Biochemist: The target is a bacterial HEPN domain-containing protein.

Its sequence is: MDSKPNLENLQRSGGLKAEPPDRKECDGLMRSARDRLRDAGNPLLSFASRFDLAYNAAHAIALTALRLQGYRSDKRYLVFQCLIHSADANKVQVRLLALCHERRNLAEYEGYMDEDEALLGQLMDGAITLLNKVEDVLAVHQWQ

The starting minibinder is: MSFMEEILERVKEAYELLKNGDYDDDYVEDVQNIKEEIFEEEDEDTFEVRKKLFKLLYEFARYFIIKKDEEKALEKLEKAVKLVERYLRSN

Structure prediction before any mutation:
Amino acid sequence: MDSKPNLENLQRSGGLKAEPPDRKECDGLMRSARDRLRDAGNPLLSFASRFDLAYNAAHAIALTALRLQGYRSDKRYLVFQCLIHSADANKVQVRLLALCHERRNLAEYEGYMDEDEALLGQLMDGAITLLNKVEDVLAVHQWQ
Amino acid sequence: MSFMEEILERVKEAYELLKNGDYDDDYVEDVQNIKEEIFEEEDEDTFEVRKKLFKLLYEFARYFIIKKDEEKALEKLEKAVKLVERYLRSN
Repeated sequence: MDSKPNLENLQRSGGLKAEPPDRKECDGLMRSARDRLRDAGNPLLSFASRFDLAYNAAHAIALTALRLQGYRSDKRYLVFQCLIHSADANKVQVRLLALCHERRNLAEYEGYMDEDEALLGQLMDGAITLLNKVEDVLAVHQWQ
Repeated sequence: MSFMEEILERVKEAYELLKNGDYDDDYVEDVQNIKEEIFEEEDEDTFEVRKKLFKLLYEFARYFIIKKDEEKALEKLEKAVKLVERYLRSN
């Protein structure tokens, strides 16, 4: 119930842009996320590649959730923060995705980082959980 | 108050709350917001201190959230406070 008022407040304050849901875009984002998660499971890929694939899948799923509510943002951090409202995610899920976002940002500063297989595993599990939830929402969405 | 002075106040608050056993979920989000803000800041004069600070605050979050090691998390916050204090004394 709180999801609608908080997203509306962000839109009114300029943090989110109002934009009607687009079925073709949402289907495409979810297909891309599924493909990326499948590829991230390939042990022959480097840690960096697997992390990037899993992170970008999580972002595509989170963006889909926001798009289904009729909003858009180009700021990945905000898209993840909105998941409490857009996908009824709990704080633990959002905190994990924010940490993965921060790890990606730190890699841009450092160029190299320790390979945190535990974090990648948690990201993969979190992305799969979110994927299933958003697929259910997408399946019953009333398109205009 | 300067950007780095405001950041110091917020990091100090997080440090003191954790040190006293009062840190909770609401303040986790404050540190997350700090990391986003210092990453997006464009002032080239603070780039090196922002980079070092970001790394310390990321390590804090990893120890606090993932490892559940409050002692190591507190060490990272203490280093973050000292880093910014040294920067402000020199600039």

Structural biologist: All the structures and binding effects here are computed predictions, not measurements.

Biochemist: The first design carries I66H, in the binder's third helix. What happens?

Structural biologist: Predicted binding is about the same, so the starting sequence remains the baseline. Isoleucine rests against the target's L99, whereas histidine touches its A118 and L119 and hydrogen-bonds to D116 and Q122. Binder K67 also pairs with D116. These gains may simply offset the lost hydrophobic contact.

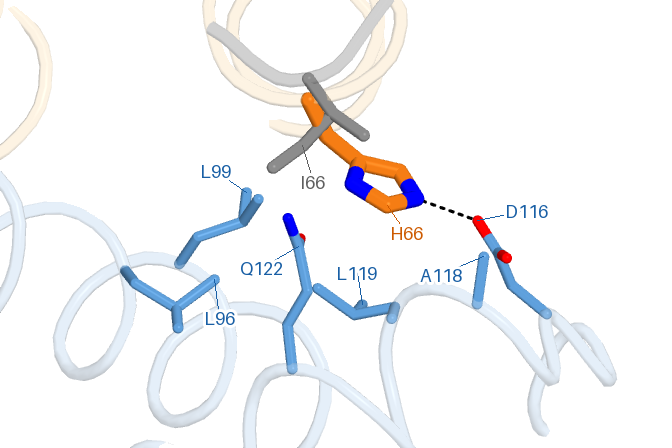
I66H near target L99, D116, A118, L119 and Q122, with the old side chain gray, the new one orange and target residues blue. Only one of the repeated predictions is pictured each time, with dashes for its possible hydrogen bonds; some don't hold up in repeat predictions, and the text doesn't count them.

Biochemist: What about E40S, in the second helix?

Structural biologist: It is expected to hurt, and is dropped. Glutamate only grazes target K75, and serine has no lasting partner. Despite some new contacts elsewhere, binder E36 loses its hydrogen bond to target H101, and binder F54 leaves target Y109. Perhaps the negative charge helps position this helix.

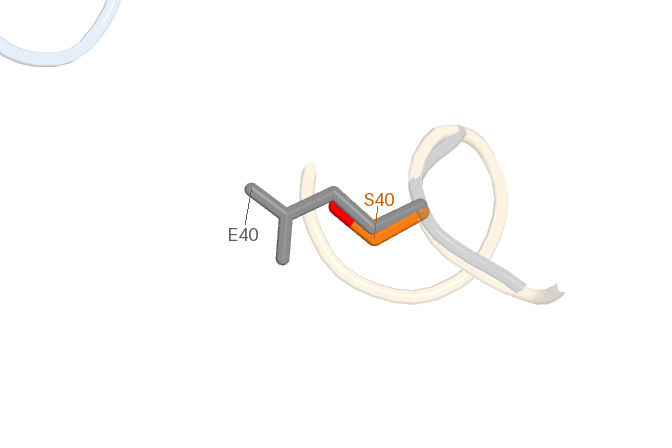
E40S, with the old binder overlaid on the new pose and no target residue near enough to draw.

Biochemist: And F54N, in the third helix?

Structural biologist: This is a better predicted binder and becomes the baseline. Phenylalanine lies against target E102, N105, L106 and Y109, while asparagine just brushes L106 and E110. Elsewhere, binder D26 and E29 gain salt bridges to target K91 and R95, respectively. Removing a bulky ring from a partly polar patch may let the binder settle more favorably.

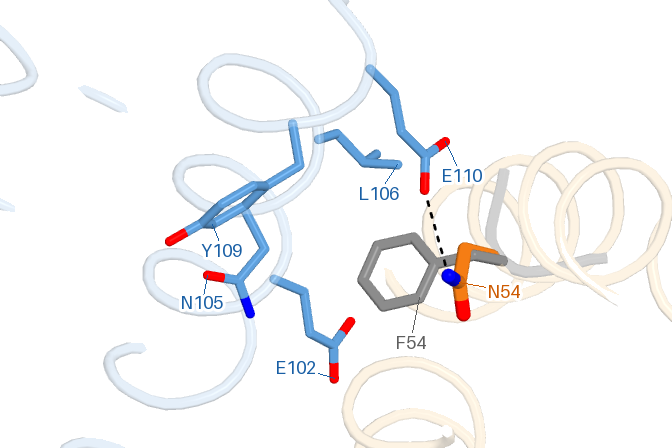
F54N beside target E102, N105, L106, Y109 and E110.

Biochemist: What does K35M do in the second helix?

Structural biologist: The predicted effect is positive, so it joins F54N in the baseline. Both side chains touch target E102, and binder Q32 now does too. Lysine's original salt bridge to E102 is already absent after F54N, so methionine plausibly fills the space without the cost of burying an unpaired charge.

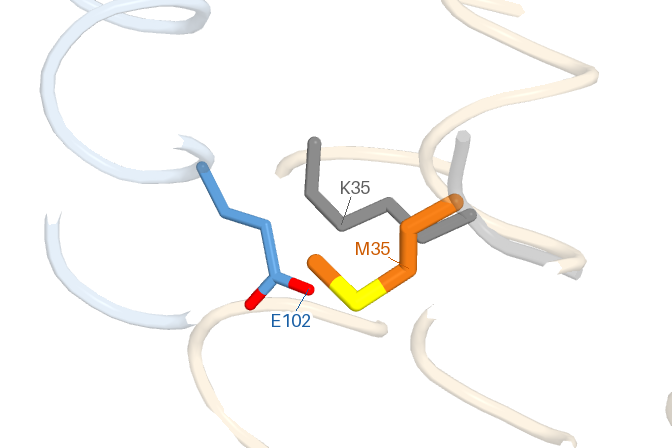
K35M next to target E102.

Biochemist: How does F47K fare, in the third helix?

Structural biologist: The predicted effect is neutral, and the baseline stays. The ring's contact with target Y109 disappears, and binder K51 shifts from Y109 to E110. A new salt bridge between binder R62 and target D114 may help compensate.

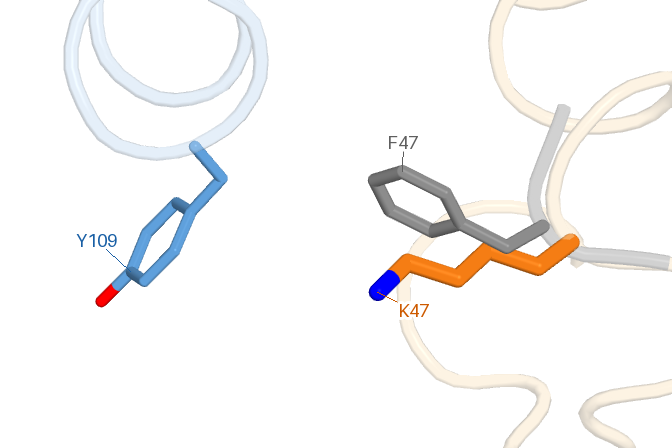
F47K with target Y109.

Biochemist: And K55I, further along that helix?

Structural biologist: It is expected to make little difference and is not kept. Lysine touches target Y112, and isoleucine reaches L106 as well. Binder N54 gains a hydrogen bond to target Y109, but binder D25 loses its backbone hydrogen bond with target R95, possibly an even trade.

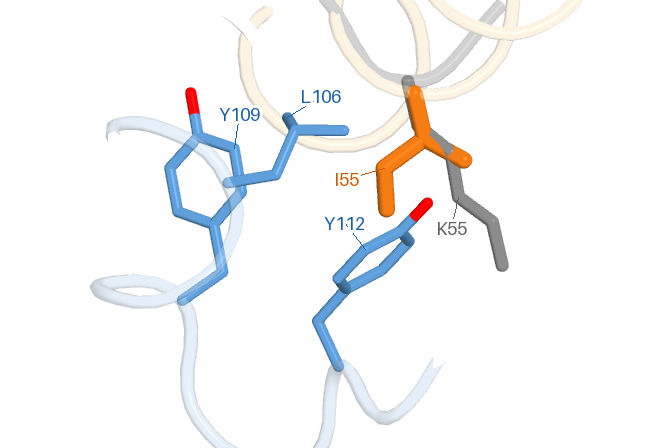
K55I among target L106, Y109 and Y112.

Biochemist: What comes of F39V, in the second helix?

Structural biologist: Predicted binding hardly moves, so phenylalanine stays. Its ring meets target N105 and Y109, while valine scarcely reaches N105. Binder F47 and K51 also let go of Y109, though new contacts, including binder Y58 with target Y112, may make up for that.

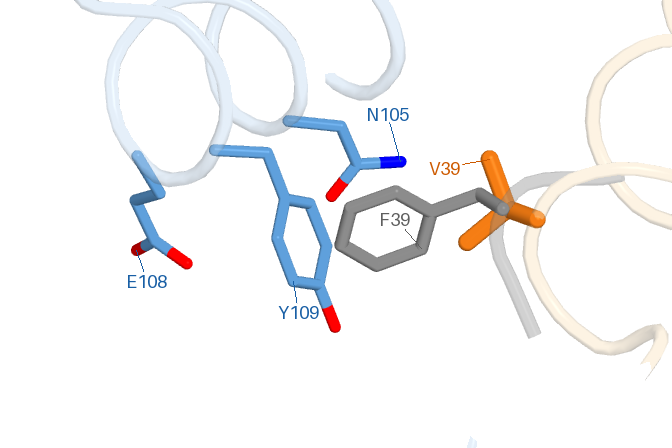
F39V near target N105, E108 and Y109.

Biochemist: What about D26L, early in the same helix?

Structural biologist: It is an equivalent predicted binder and is set aside. Aspartate's salt bridge to target K91 goes, and leucine finds no steady partner. That suggests this bridge is dispensable on its own.

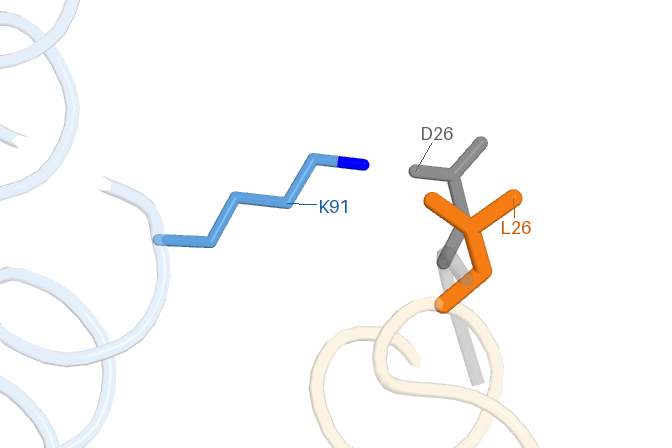
D26L with target K91.

Biochemist: Suppose the mutation is I66V?

Structural biologist: No real change is predicted, and isoleucine remains. The shorter valine keeps contact with target Q122 but loses L99. Neighboring binder I65 picks up L99, which may cover the loss.

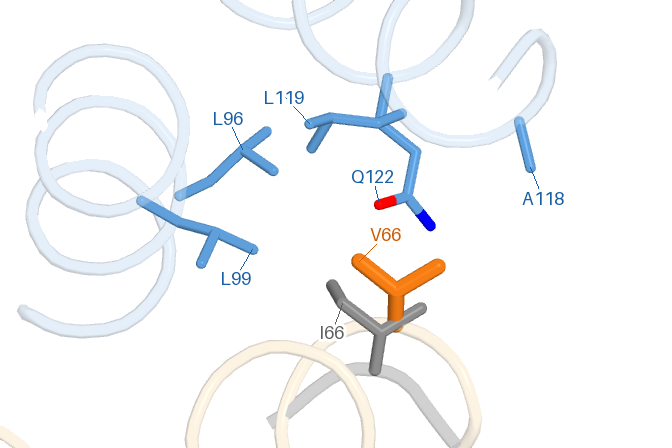
I66V near target L96, L99, A118, L119 and Q122.

Biochemist: And R62T, a turn earlier in the third helix?

Structural biologist: It is expected neither to help nor to hurt, so the baseline holds. Arginine lies along target L99 and forms a salt bridge with D116, whereas threonine only skims L99. Binder D25 gains a backbone hydrogen bond with target K91. Apparently the D116 bridge is not essential.

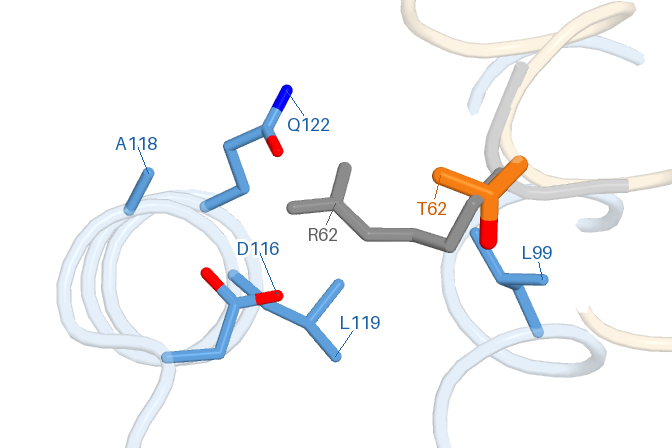
R62T near target L99, D116, A118, L119 and Q122.

Biochemist: What does D25R do, in the loop before the second helix?

Structural biologist: The predicted effect is negligible, and it is not carried forward. The backbone hydrogen bond with target R95 is lost, and arginine makes no stable contact. Binder D26 forms a salt bridge with R95, perhaps standing in for its neighbor.

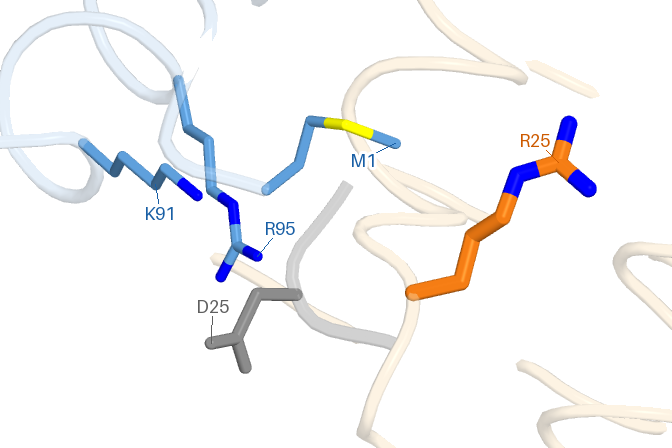
D25R with target M1, K91 and R95.

Biochemist: How about F47Y?

Structural biologist: This design is level with the baseline in predicted binding and is not adopted. Either ring leans on target Y109, and the added hydroxyl finds no hydrogen bond across the interface. Together with F47K, this suggests a tolerant position.

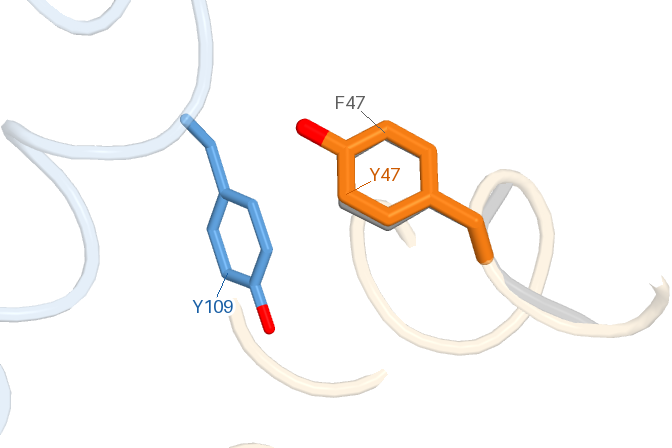
F47Y beside target Y109.

Biochemist: And D25E?

Structural biologist: Expected binding is essentially unchanged, so aspartate stays. Glutamate retains the backbone hydrogen bond with target R95, lies against that residue and adds a salt bridge to it. The contacts don't explain why this brings no benefit.

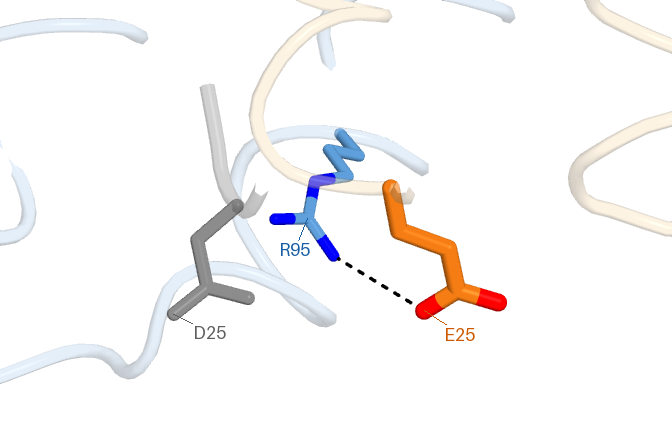
D25E at target R95, with the old binder overlaid on the new pose.

Biochemist: What happens with F39I?

Structural biologist: It gives a poorer predicted binder and is discarded. Isoleucine keeps target N105 but loses Y109, while binder Q32 and I66 part from target E102 and Q122, respectively. Valine loses Y109 too without penalty, so the missing ring is not explanation enough. The larger branched side chain might disturb Q32, but that is uncertain.

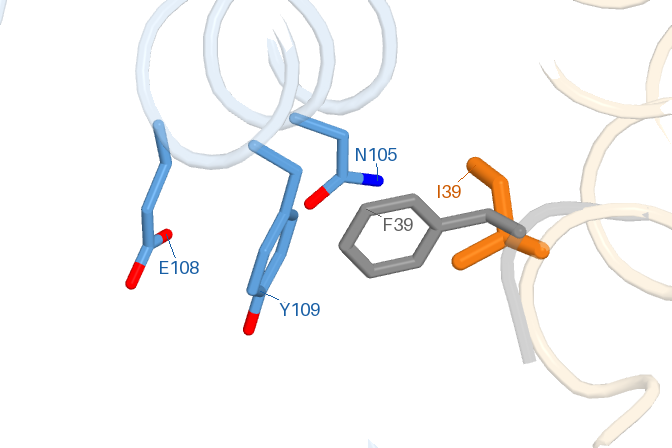
F39I near target N105, E108 and Y109.

Biochemist: What does R62F do, back in the third helix?

Structural biologist: The predicted effect is strongly negative, and arginine is retained. Where arginine meets target L99 and pairs with D116, the phenylalanine design cannot be placed reliably on the target, so its contacts are unknown. Threonine gives up the same charge without penalty, which suggests that the trouble is fitting a bulky, rigid ring here.

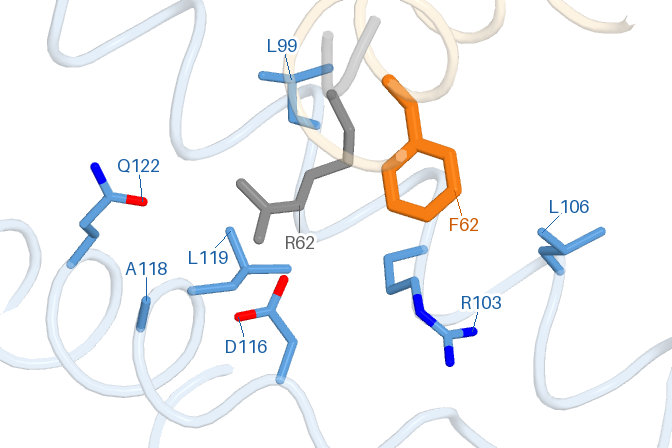
R62F near target L99, R103, L106, D116 and L119.

Biochemist: And E36D, in the second helix?

Structural biologist: The predicted effect is about nil, leaving the baseline as it is. Aspartate still touches target Y77 but lacks glutamate's hydrogen bonds to H101 and N105, and binder Q32 loses target E102. Those losses seem tolerable, which cautions against blaming them alone for the E40S or F39I results.

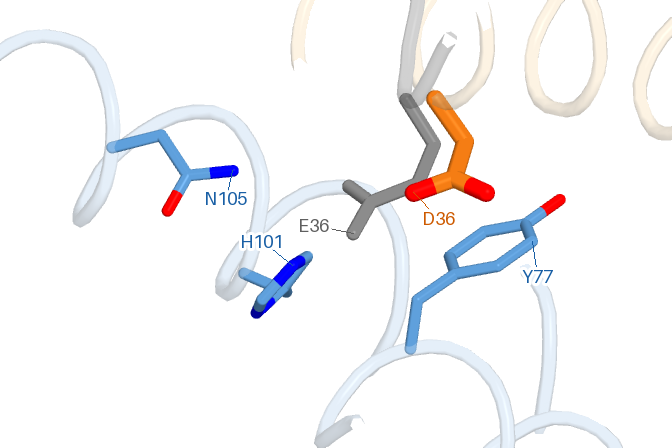
E36D with target Y77, H101 and N105.

Biochemist: What about Y58Q, in the third helix?

Structural biologist: It is expected to hurt badly, so tyrosine stays. The ring spans target L99, E102, R103 and L106. Glutamine keeps all but L99 and hydrogen-bonds to the backbone of E102, while binder K55 gains a salt bridge to target E110. Those polar gains probably cannot replace a broad ring covering the leucines.

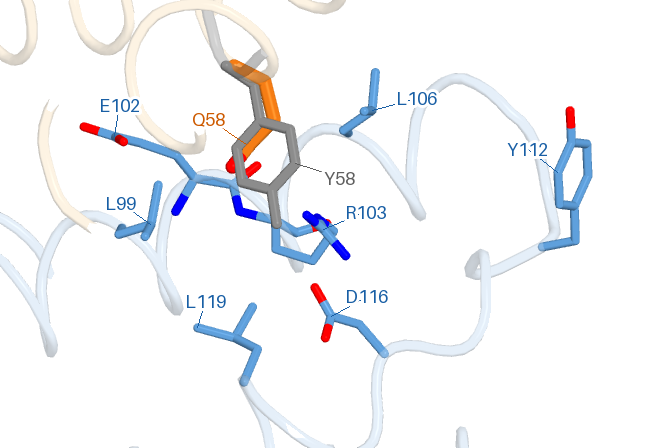
Y58Q among target L99, E102, R103 and L106.

Biochemist: How does K51W fare, in the same helix?

Structural biologist: Predicted binding stays much the same, and the mutation is not kept. Lysine touches target Y109, and tryptophan extends that contact to E110. The larger side chain seems to fit, but an acidic neighbor may offer its ring little.

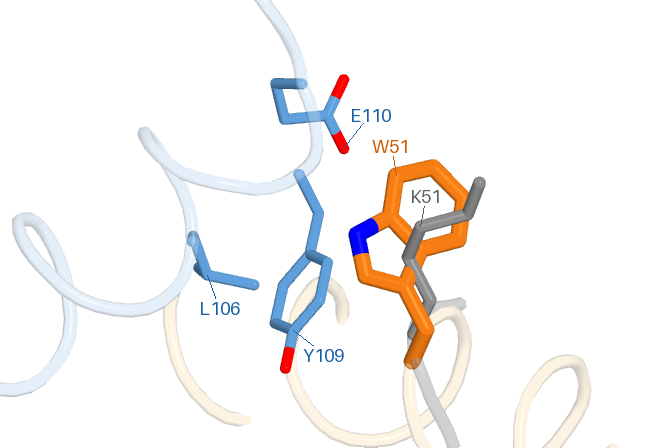
K51W beside target L106, Y109 and E110.

Biochemist: Which design comes out best overall?

Structural biologist: The one carrying F54N and K35M, a far better predicted binder than the start, with a confidently modelled interface.

Its sequence is: MSFMEEILERVKEAYELLKNGDYDDDYVEDVQNIMEEIFEEEDEDTFEVRKKLNKLLYEFARYFIIKKDEEKALEKLEKAVKLVERYLRSN

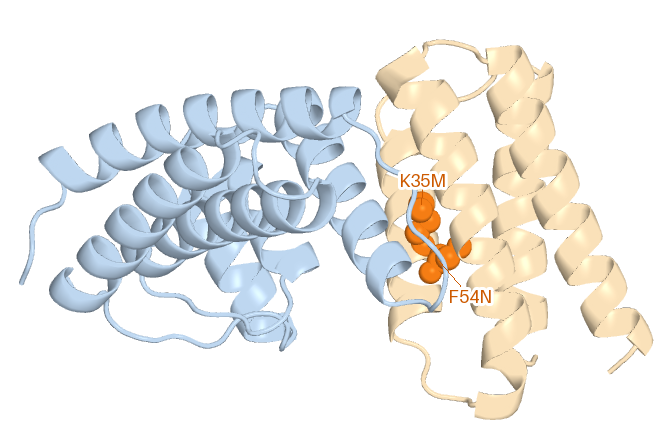
The whole final complex, with the target pale blue, the binder pale orange and the K35M and F54N side chains as orange spheres.

Biochemist: So what does this target want from a binder?

Structural biologist: The predictions favor two helices covering the target's surface from R95 to Y109. The clearest anchor is the binder's aromatic Y58, across target L99 and L106. They also favor methionine over lysine at binder position 35, against target E102, small polar asparagine over phenylalanine at 54, and glutamate at 40, which pairs with target K75 in the final model.

Binder positions 25, 26, 36, 47, 51, 55 and 66 tolerate the single substitutions tried, and extra contacts there bring no predicted gain. The changes to avoid are phenylalanine at 62 and glutamine at 58 above all, followed by serine at 40 and isoleucine at 39.